The starting design is a 74-residue minibinder set against an IS3 family transposase from Lactobacillales. No binding has been measured: every structure and outcome here is a computational prediction.

Target sequence: MKELDIHSVTVNKWKAASASKTKVEQRPNLLKQDFSTTGLNQKWTADMTYIQTKRNGWCYLSTIMDLHSRRIIGYSFSKKMDTKLIMKTLESAVQNRTVTEGLIIHSDLGTQYTSDKYNKRLNELHIRHSYSRKGCPYDNAPMESFHASLKKECVYPVPVFENYETAAAALFEYVHAFYNRKRIHSSLGYQTPLQVEIATLTSQMAA

Starting binder: MSHHSHHLSSPSEVLKLFKKIVESFEKKYPNNPSEVLEFIDEAQPFFLGVFEDDPEEVERIREAFEELREKVLQ

The predicted pose of the binder on its target:
């Protein structure tokens, strides 16, 4: 009885591992919903969201979040949802941060994030790329929470933005002036993302 | 697009809104020009990206941001 159970599990494991190894090794889920961190620049998440405008239709906000502080550390806005948009966002984040070995960036399986260009740049930066499982929003829950807050606090309370430029200005003010600097999070012990960043850096300097 | 690629919001409308945001930020940090300069430094590449397909606007934005920096450093 135990031998049959062990054998059956072993056979299934070999078959699953073989098929899974071909796909999973290329696009692994490294986070596995472990969003915990001990400091800045350990785990980042990247995603895009859609912003409606009257004159320009759907426009696209691309963001990168540091999971330690929940700060948005890179963001770009465009009329096109393409690889160029997420590349600009990545370069913005790394310009302002110290990228250390072992940093993980997590994204969904969008064609932009799976592109050779994006992944080549991550390899050059020594950033490991983690991917959500298909159809699993829980794998990127912190970024989904940010998008919900952005929509609830910046987008839905006002009339649909007239155009791309008006939306861009509102999004910049929300991310920089409100979300990062003023928005208190219970998950951060009722601190703002900026307060957590300062506290973390001050602790590192005192050590 | 015809000559100036300007739709509903003129470039001056966006810069006008940004100037109001900078003034609000200066009130919060009245004796800390480095905080205001950091804010301006974050805004510039974002808005240059927003207008990247309009070279005249890119140049106007660069000039406007430089004027803002000079004002803060006075």
């Amino acid at each position: 009885m135990k031998e049959l159970d062990i054998h059956s599990v072993t056979v299934n494991k070999w078959k699953a591992a073989s098929a899974s190894k071909t796909k999973v090794e290329q696009r692994p889920n490294l986070l596995k919903q472990d969003f915990s961190t001990t400091g800045l620049n350990q785990k980042w998440t990247a995603d895009m969201t859609y912003i409606q405008t009257k004159r320009n239709g759907w426009c696209y906000l691309s963001t990168i979040m540091d999971l330690h502080s929940r700060r948005i550390i890179g963001y770009s806005f465009s009329k096109k949802m393409d690889t160029k948009l997420i590349m600009k966002t990545l370069e913005s984040a790394v310009q302002n941060r110290t990228v250390t070995e072992g940093l993980i960036i997590h994204s969904d399986l969008g064609t932009q994030y799976t592109s050779d260009k994006y992944n080549k740049r991550l390899n050059e930066l020594h950033i490991r790329h983690s991917y959500s499982r298909k159809g699993c929003p829980y794998d990127n829950a912190p970024m989904e929470s940010f998008h919900a807050s952005l929509k609830k606090e910046c987008v839905y309370p006002v009339p649909v933005f007239e155009n791309y430029e008006t939306a861009a200005a509102a999004l910049f003010e929300y991310v920089h002036a409100f979300y990062n600097r003023k928005r208190i999070h219970s998950s951060l012990g009722y601190q703002t993302p900026l307060q957590v960043e300062i506290a973390t850096l001050t602790s590192q300097m005192a050590a | 697009m015809s000559h100036h690629s300007h739709h509903l919001s003129s470039p001056s409308e966006v810069l006008k809104l940004f100037k109001k945001i900078v003034e609000s930020f200066e009130k919060k940090y009245p004796n800390n020009p480095s905080e205001v300069l950091e804010f301006i430094d974050e805004a510039q590449p974002f808005f240059l990206g927003v207008f990247e397909d309009d070279p005249e606007e890119v140049e106007r934005i660069r000039e406007a941001f430089e004027e803002l920096r000079e004002k803060v450093l006075q």

Two binder helices lie across a largely helical target surface. The first reaches from target Glu165 to Lys182. The second gathers Phe39, Ala43, Phe46 and Phe47 around target Phe172, and the loop after it meets two target lysines.

## Phe46Ala

Binder Phe46, on the second helix, rests against the target's Tyr75–Phe77 strand and helical Ala168 and Phe172. Phe46Ala is predicted to fall far below the parent sequence. The mutant has no reliable placement, probably because a methyl group cannot fill the space between strand and helix.

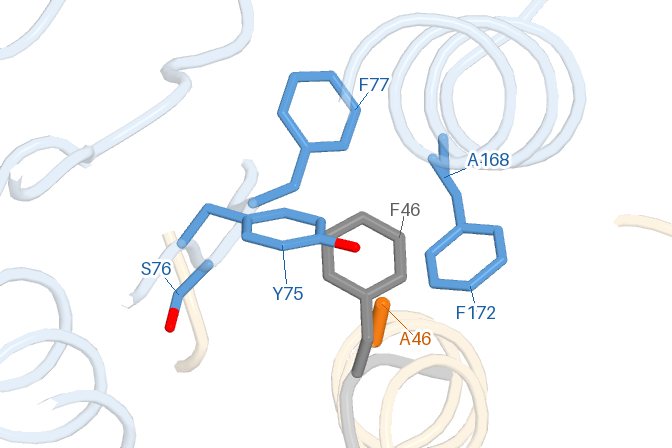
Phe46Ala overlaid on the parent pose near target Tyr75, Phe77 and Phe172, with the old side chain gray, the new one orange and target residues blue. Dashes in these pictures mark polar contacts in a single prediction; a bond that most other predictions lack is treated as absent in the text.

## Ala43Glu

Binder Ala43, a turn earlier, touches target Phe172. With Ala43Glu, the complex is expected to be much less stable. Its arrangement becomes uncertain, suggesting that a larger, charged side chain fits poorly against this ring.

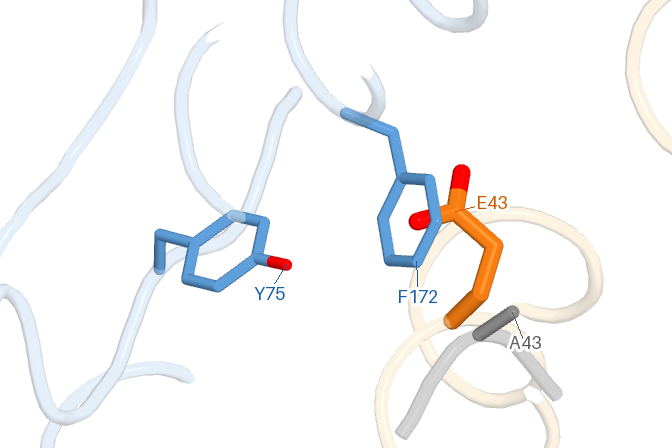
Ala43Glu overlaid on the parent pose beside target Tyr75 and Phe172.

## Leu8Val

Binder Leu8, in the N-terminal loop, grazes target Arg55 and Asn163. The predicted outcome of Leu8Val is no real change in binding. Valine makes no lasting contact, so those glancing touches seem dispensable.

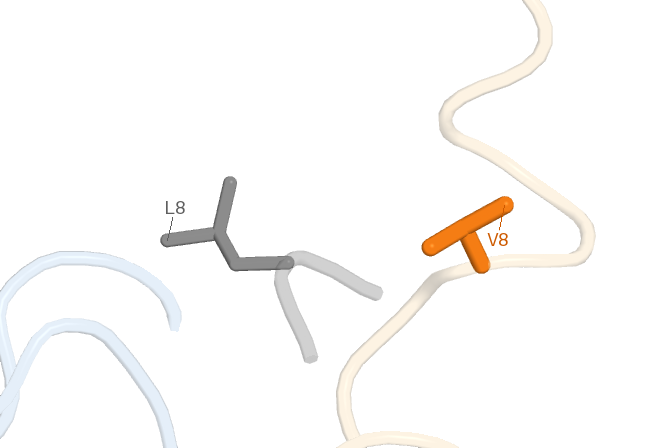
Leu8Val, with the old binder overlaid on the new pose and no target residue near enough to draw.

## Phe46Gln and Gly49Thr

Binder Phe46 bridges the target's strand and helix, while Gly49 skims target Lys88 and Tyr164. The Phe46Gln, Gly49Thr mutant is modelled to engage less strongly than the parent sequence.

Gln46 hydrogen-bonds to the target Tyr75 backbone and touches Tyr75 and Phe172, but gives up Ser76, Phe77 and Ala168. Thr49 only brushes Lys88, and binder Val50 loses its backbone hydrogen bond to target Tyr164. The new bond apparently cannot repay these losses, though either mutation could be responsible.

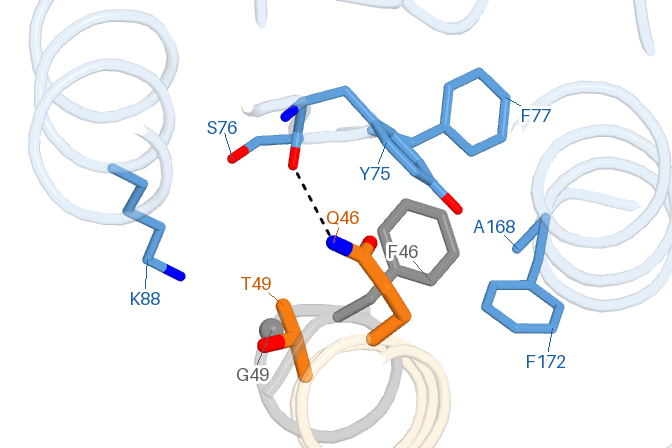
Phe46Gln and Gly49Thr among target Tyr75, Phe77, Lys88 and Phe172.

## Phe39Ile and Val50Ile

On the second helix, binder Phe39 leans on target Phe172 and His176, and Val50 sits against Tyr164 and Ala168. Much weaker binding is computed for Phe39Ile with Val50Ile. No dependable pose emerges. Both sites stay hydrophobic, so shape may matter at one or both.

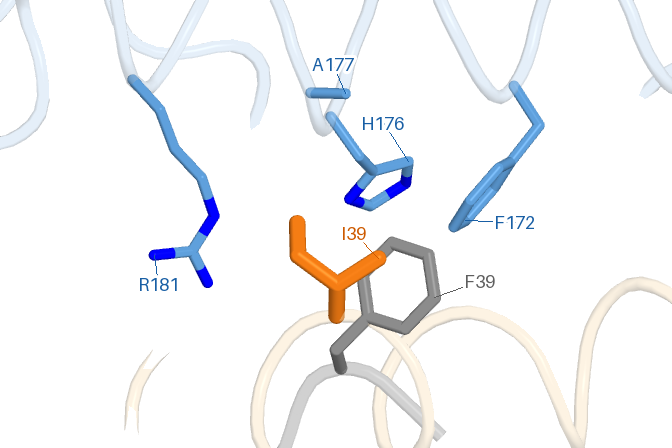
Phe39Ile near target Phe172, His176 and Arg181.

## Glu42Asp and Glu52Asp

Binder Glu42 hydrogen-bonds to target His176, and loop residue Glu52 forms salt bridges with target Lys84 and Lys88. Glu42Asp with Glu52Asp is predicted to make the binder far less sticky. The complex is left ill-defined. Each mutation keeps the charge but removes a methylene, so lost reach at either site is a plausible cause.

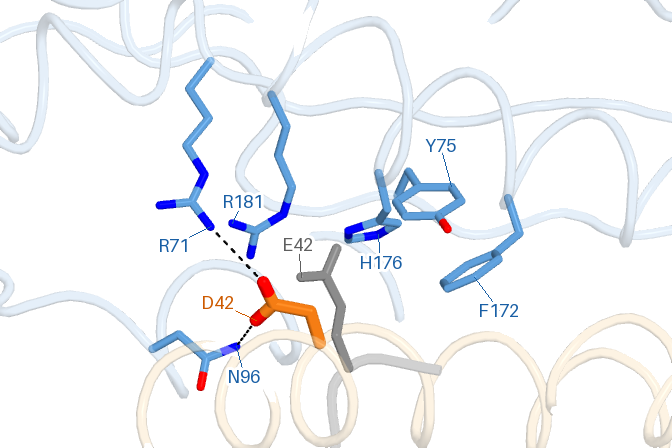
Glu42Asp near target Arg71, Tyr75 and His176.

## Phe51Asn

Binder Phe51 ends the second helix, lying against target Glu165. The prediction puts Phe51Asn far below the parent sequence, with no settled pose. That one contact hardly explains the drop; the ring may also support the binder's own fold.

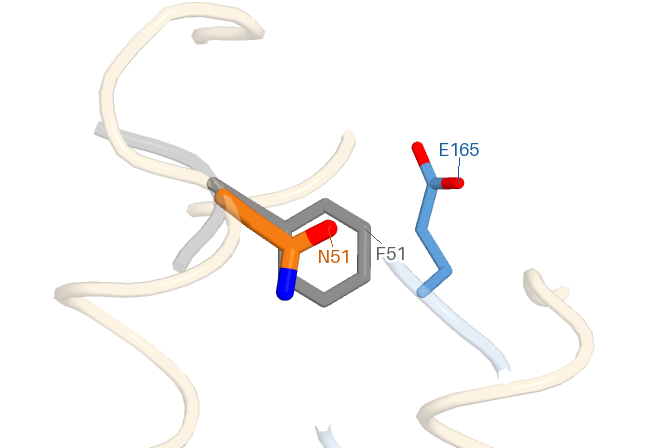
Phe51Asn overlaid on the parent pose beside target Glu165.

## Pro30Glu

Binder Pro30 lies in the loop between the helices, without persistent target contact. With Pro30Glu, the complex is expected to be much more stable, and this mutant becomes the parent sequence.

Glu30 also stays clear of the target. However, binder Phe25 shifts from target Arg181 to His176 and Ala177, and binder Glu38 gains a salt bridge with Arg181. Releasing proline's backbone constraint may let the helices seat better.

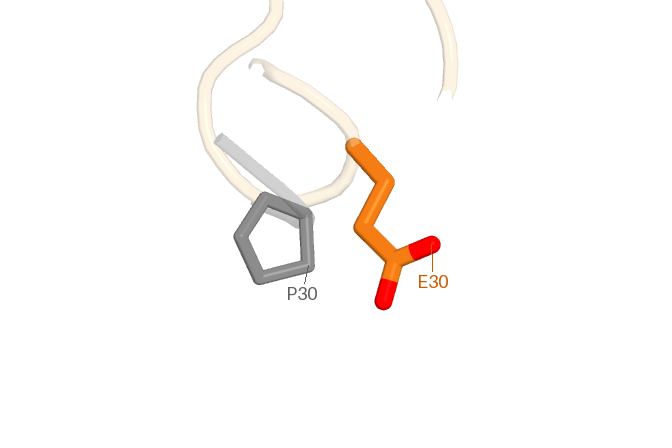
Pro30Glu, with the old binder overlaid on the new pose and no target residue within drawing range.

## Glu42Leu and Phe46Gly

Binder Glu42 now hydrogen-bonds to target Tyr75 as well as His176, and Phe46 still spans strand and helix. The predicted result of Glu42Leu with Phe46Gly is a large loss of binding. The mutant cannot be placed with confidence. Removing the ring could suffice, as Phe46Ala suggests, but leucine also forfeits the hydrogen bonds.

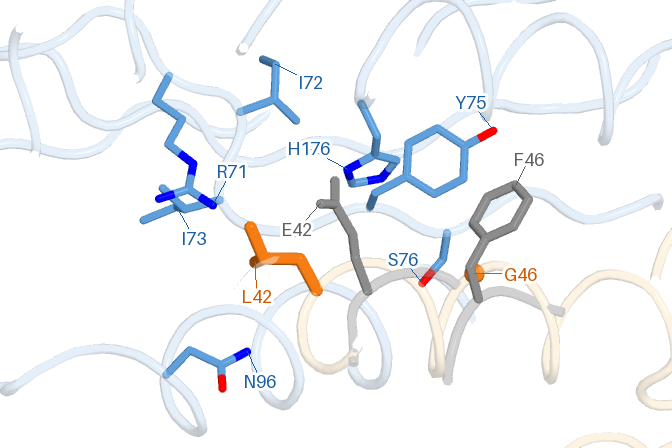
Glu42Leu and Phe46Gly near target Arg71, Tyr75 and His176.

## Glu42Gly and Phe46Ile

The same binder pair, contacting target His176 and the patch between Tyr75 and Phe172, becomes Glu42Gly and Phe46Ile. This mutant is modelled to engage far less strongly than the parent sequence, and its position is unresolved. Branched isoleucine may substitute poorly for a flat ring, and glycine may loosen the helix; their effects cannot be separated.

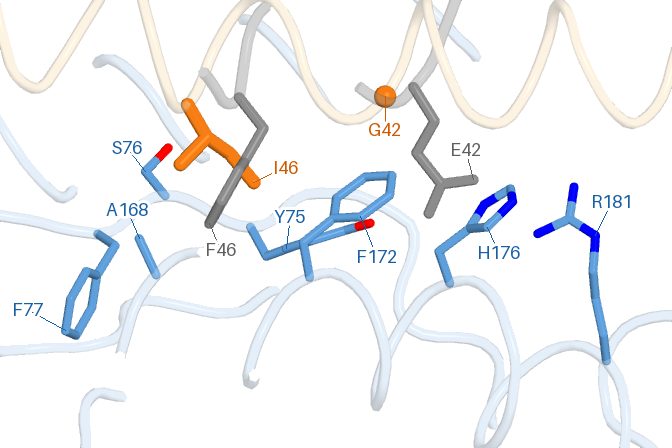
Glu42Gly and Phe46Ile overlaid on the parent pose near target Tyr75, Phe172 and His176.

## Leu8Phe

Binder Leu8 has no regular target contact in the current parent sequence. Essentially unaltered binding is computed for Leu8Phe. The ring finds no stable partner either, consistent with a position outside the interface.

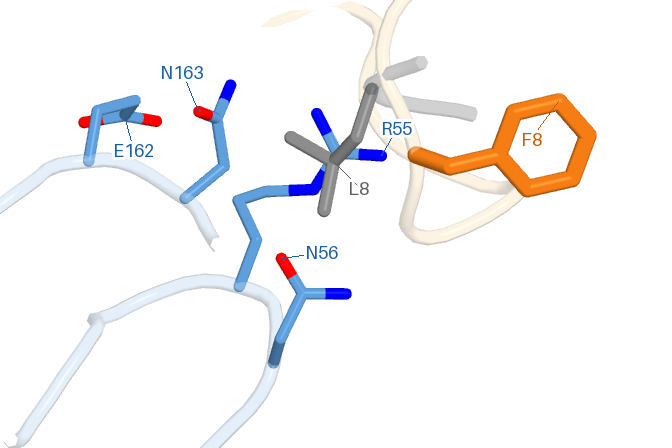
Leu8Phe with target Arg55, Asn56, Glu162 and Asn163.

## Glu42Lys

Glu42Lys reverses the charge of the binder residue bonded to target Tyr75 and His176. It is predicted to leave the binder less sticky. Lys42 lies against target Phe172 and His176, but loses both hydrogen bonds and brings positive charge near Arg71, a seemingly poor exchange.

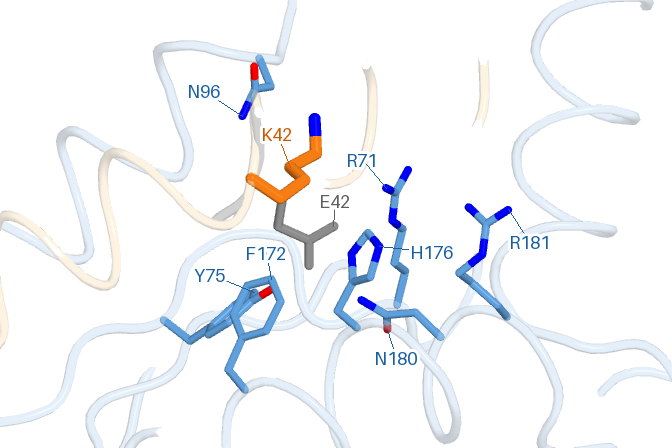
Glu42Lys among target Arg71, Tyr75, Phe172 and His176.

## Glu42Arg

Glu42Arg puts a different positive side chain in place of the same two hydrogen bonds. The prediction places it about level with the parent sequence, which is retained.

Arg42 also lacks those bonds and approaches target Arg71, while binder Phe39 loses touch with His176. Yet arginine contacts target Asn96 in addition to Phe172 and His176. That broader contact may offset the costs, so charge alone does not appear to govern this position.

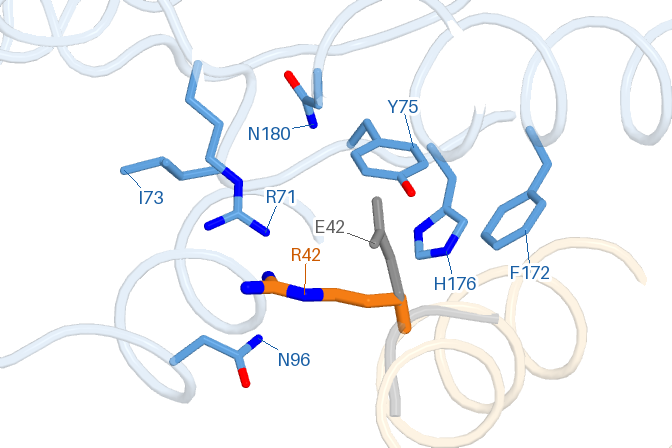
Glu42Arg among target Arg71, Asn96, Phe172 and His176.

## Val14Gly and Ser24Arg

On the first helix, binder Val14 rests on target Glu165, while Ser24 has no steady partner. With Val14Gly and Ser24Arg, the complex is expected to be more stable, and both mutations enter the parent sequence.

Arg24 forms a salt bridge with target Glu173, and Gly14 hardly reaches Glu165. Binder Ile21 gains target Phe172 and Pro45 gains Ser92, while Phe47 loses Ala169. The salt bridge is an appealing explanation, but neither mutation is tested alone.

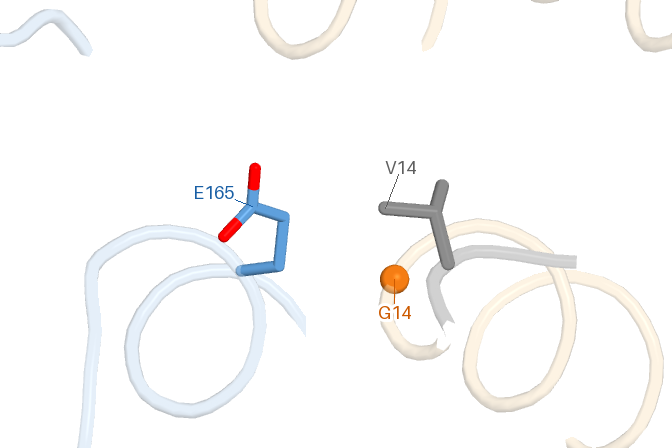
Val14Gly beside target Glu165.

## Ser10Ala

Binder Ser10, in the N-terminal loop, makes no sustained target contact. Ser10Ala is predicted to bring no real change in binding, and is not kept. Alanine is equally detached, suggesting that the hydroxyl contributes little.

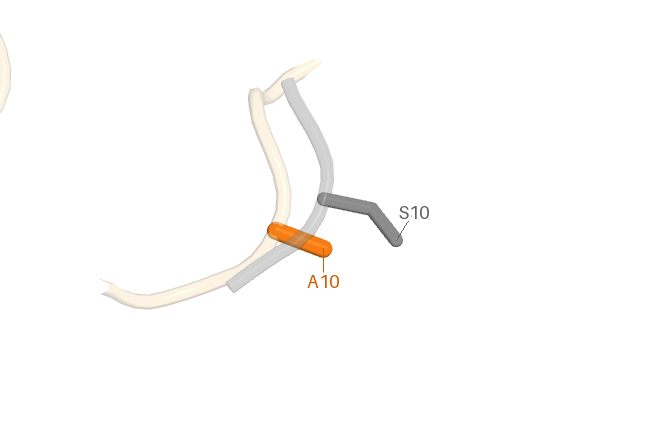
Ser10Ala, with no target residue close enough to show.

## Phe18Tyr and Gly49Asp

Binder Phe18, on the first helix, now lacks a steady target contact, and Gly49 lightly touches target Phe77, Lys88 and Tyr164. The Phe18Tyr, Gly49Asp mutant is modelled to engage less strongly than the parent sequence.

Tyr18 finds no partner, while Asp49 forms a salt bridge with target Lys88. However, binder Glu42 loses a salt bridge to target Arg71, Pro45 leaves Ser92, and Val50 loses its backbone bond to Tyr164. That bond also disappears in the mutant carrying Gly49Thr, hinting that a side chain here disturbs the helix's seating, though neither mutant isolates position 49.

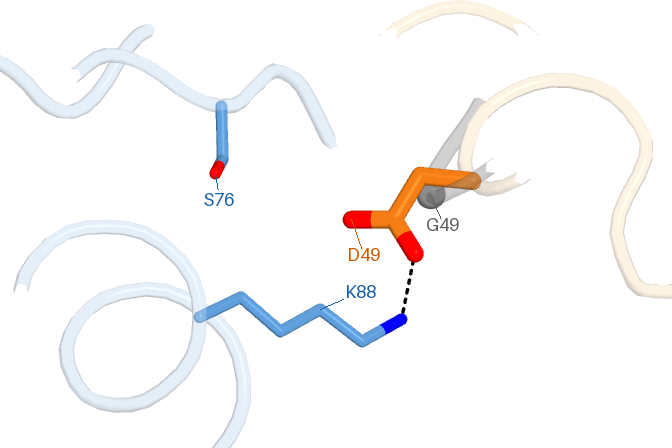
Gly49Asp beside target Ser76 and Lys88.

## What this target wants

The best design carries Val14Gly, Ser24Arg and Pro30Glu. It is predicted to bind far better than the start, with a confidently modelled interface.

Final binder: MSHHSHHLSSPSEGLKLFKKIVERFEKKYENNPSEVLEFIDEAQPFFLGVFEDDPEEVERIREAFEELREKVLQ

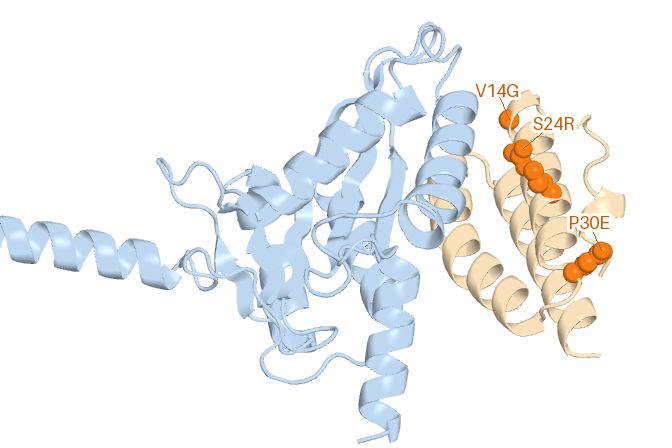
The final complex, with the target pale blue, the binder pale orange and side chains that differ from the start as orange spheres.

The predictions favor a close hydrophobic fit around target Phe172, supplied by binder Ile21, Phe25, Phe39, Ala43, Phe46 and Phe47. Single mutations support an aromatic ring at 46, a small side chain at 43 and phenylalanine at 51. Keeping Phe39, Gly49 and Val50 is also favored, on evidence from paired mutations only.

Around this core, the preferred model pairs binder Arg24 with target Glu173, Glu38 with Arg181, Glu52 with Lys84 and Lys88, and Glu42 with Arg71, Tyr75 and His176. Arginine is tolerated at 42. Away from the target, glutamate is favored over proline at 30, while positions 8 and 10 seem indifferent to the changes tried.

The predictions argue against shrinking Phe46, placing glutamate at 43, asparagine at 51 or lysine at 42, and shortening Glu42 and Glu52 together. They also caution against gaining one polar contact at the expense of the surrounding fit.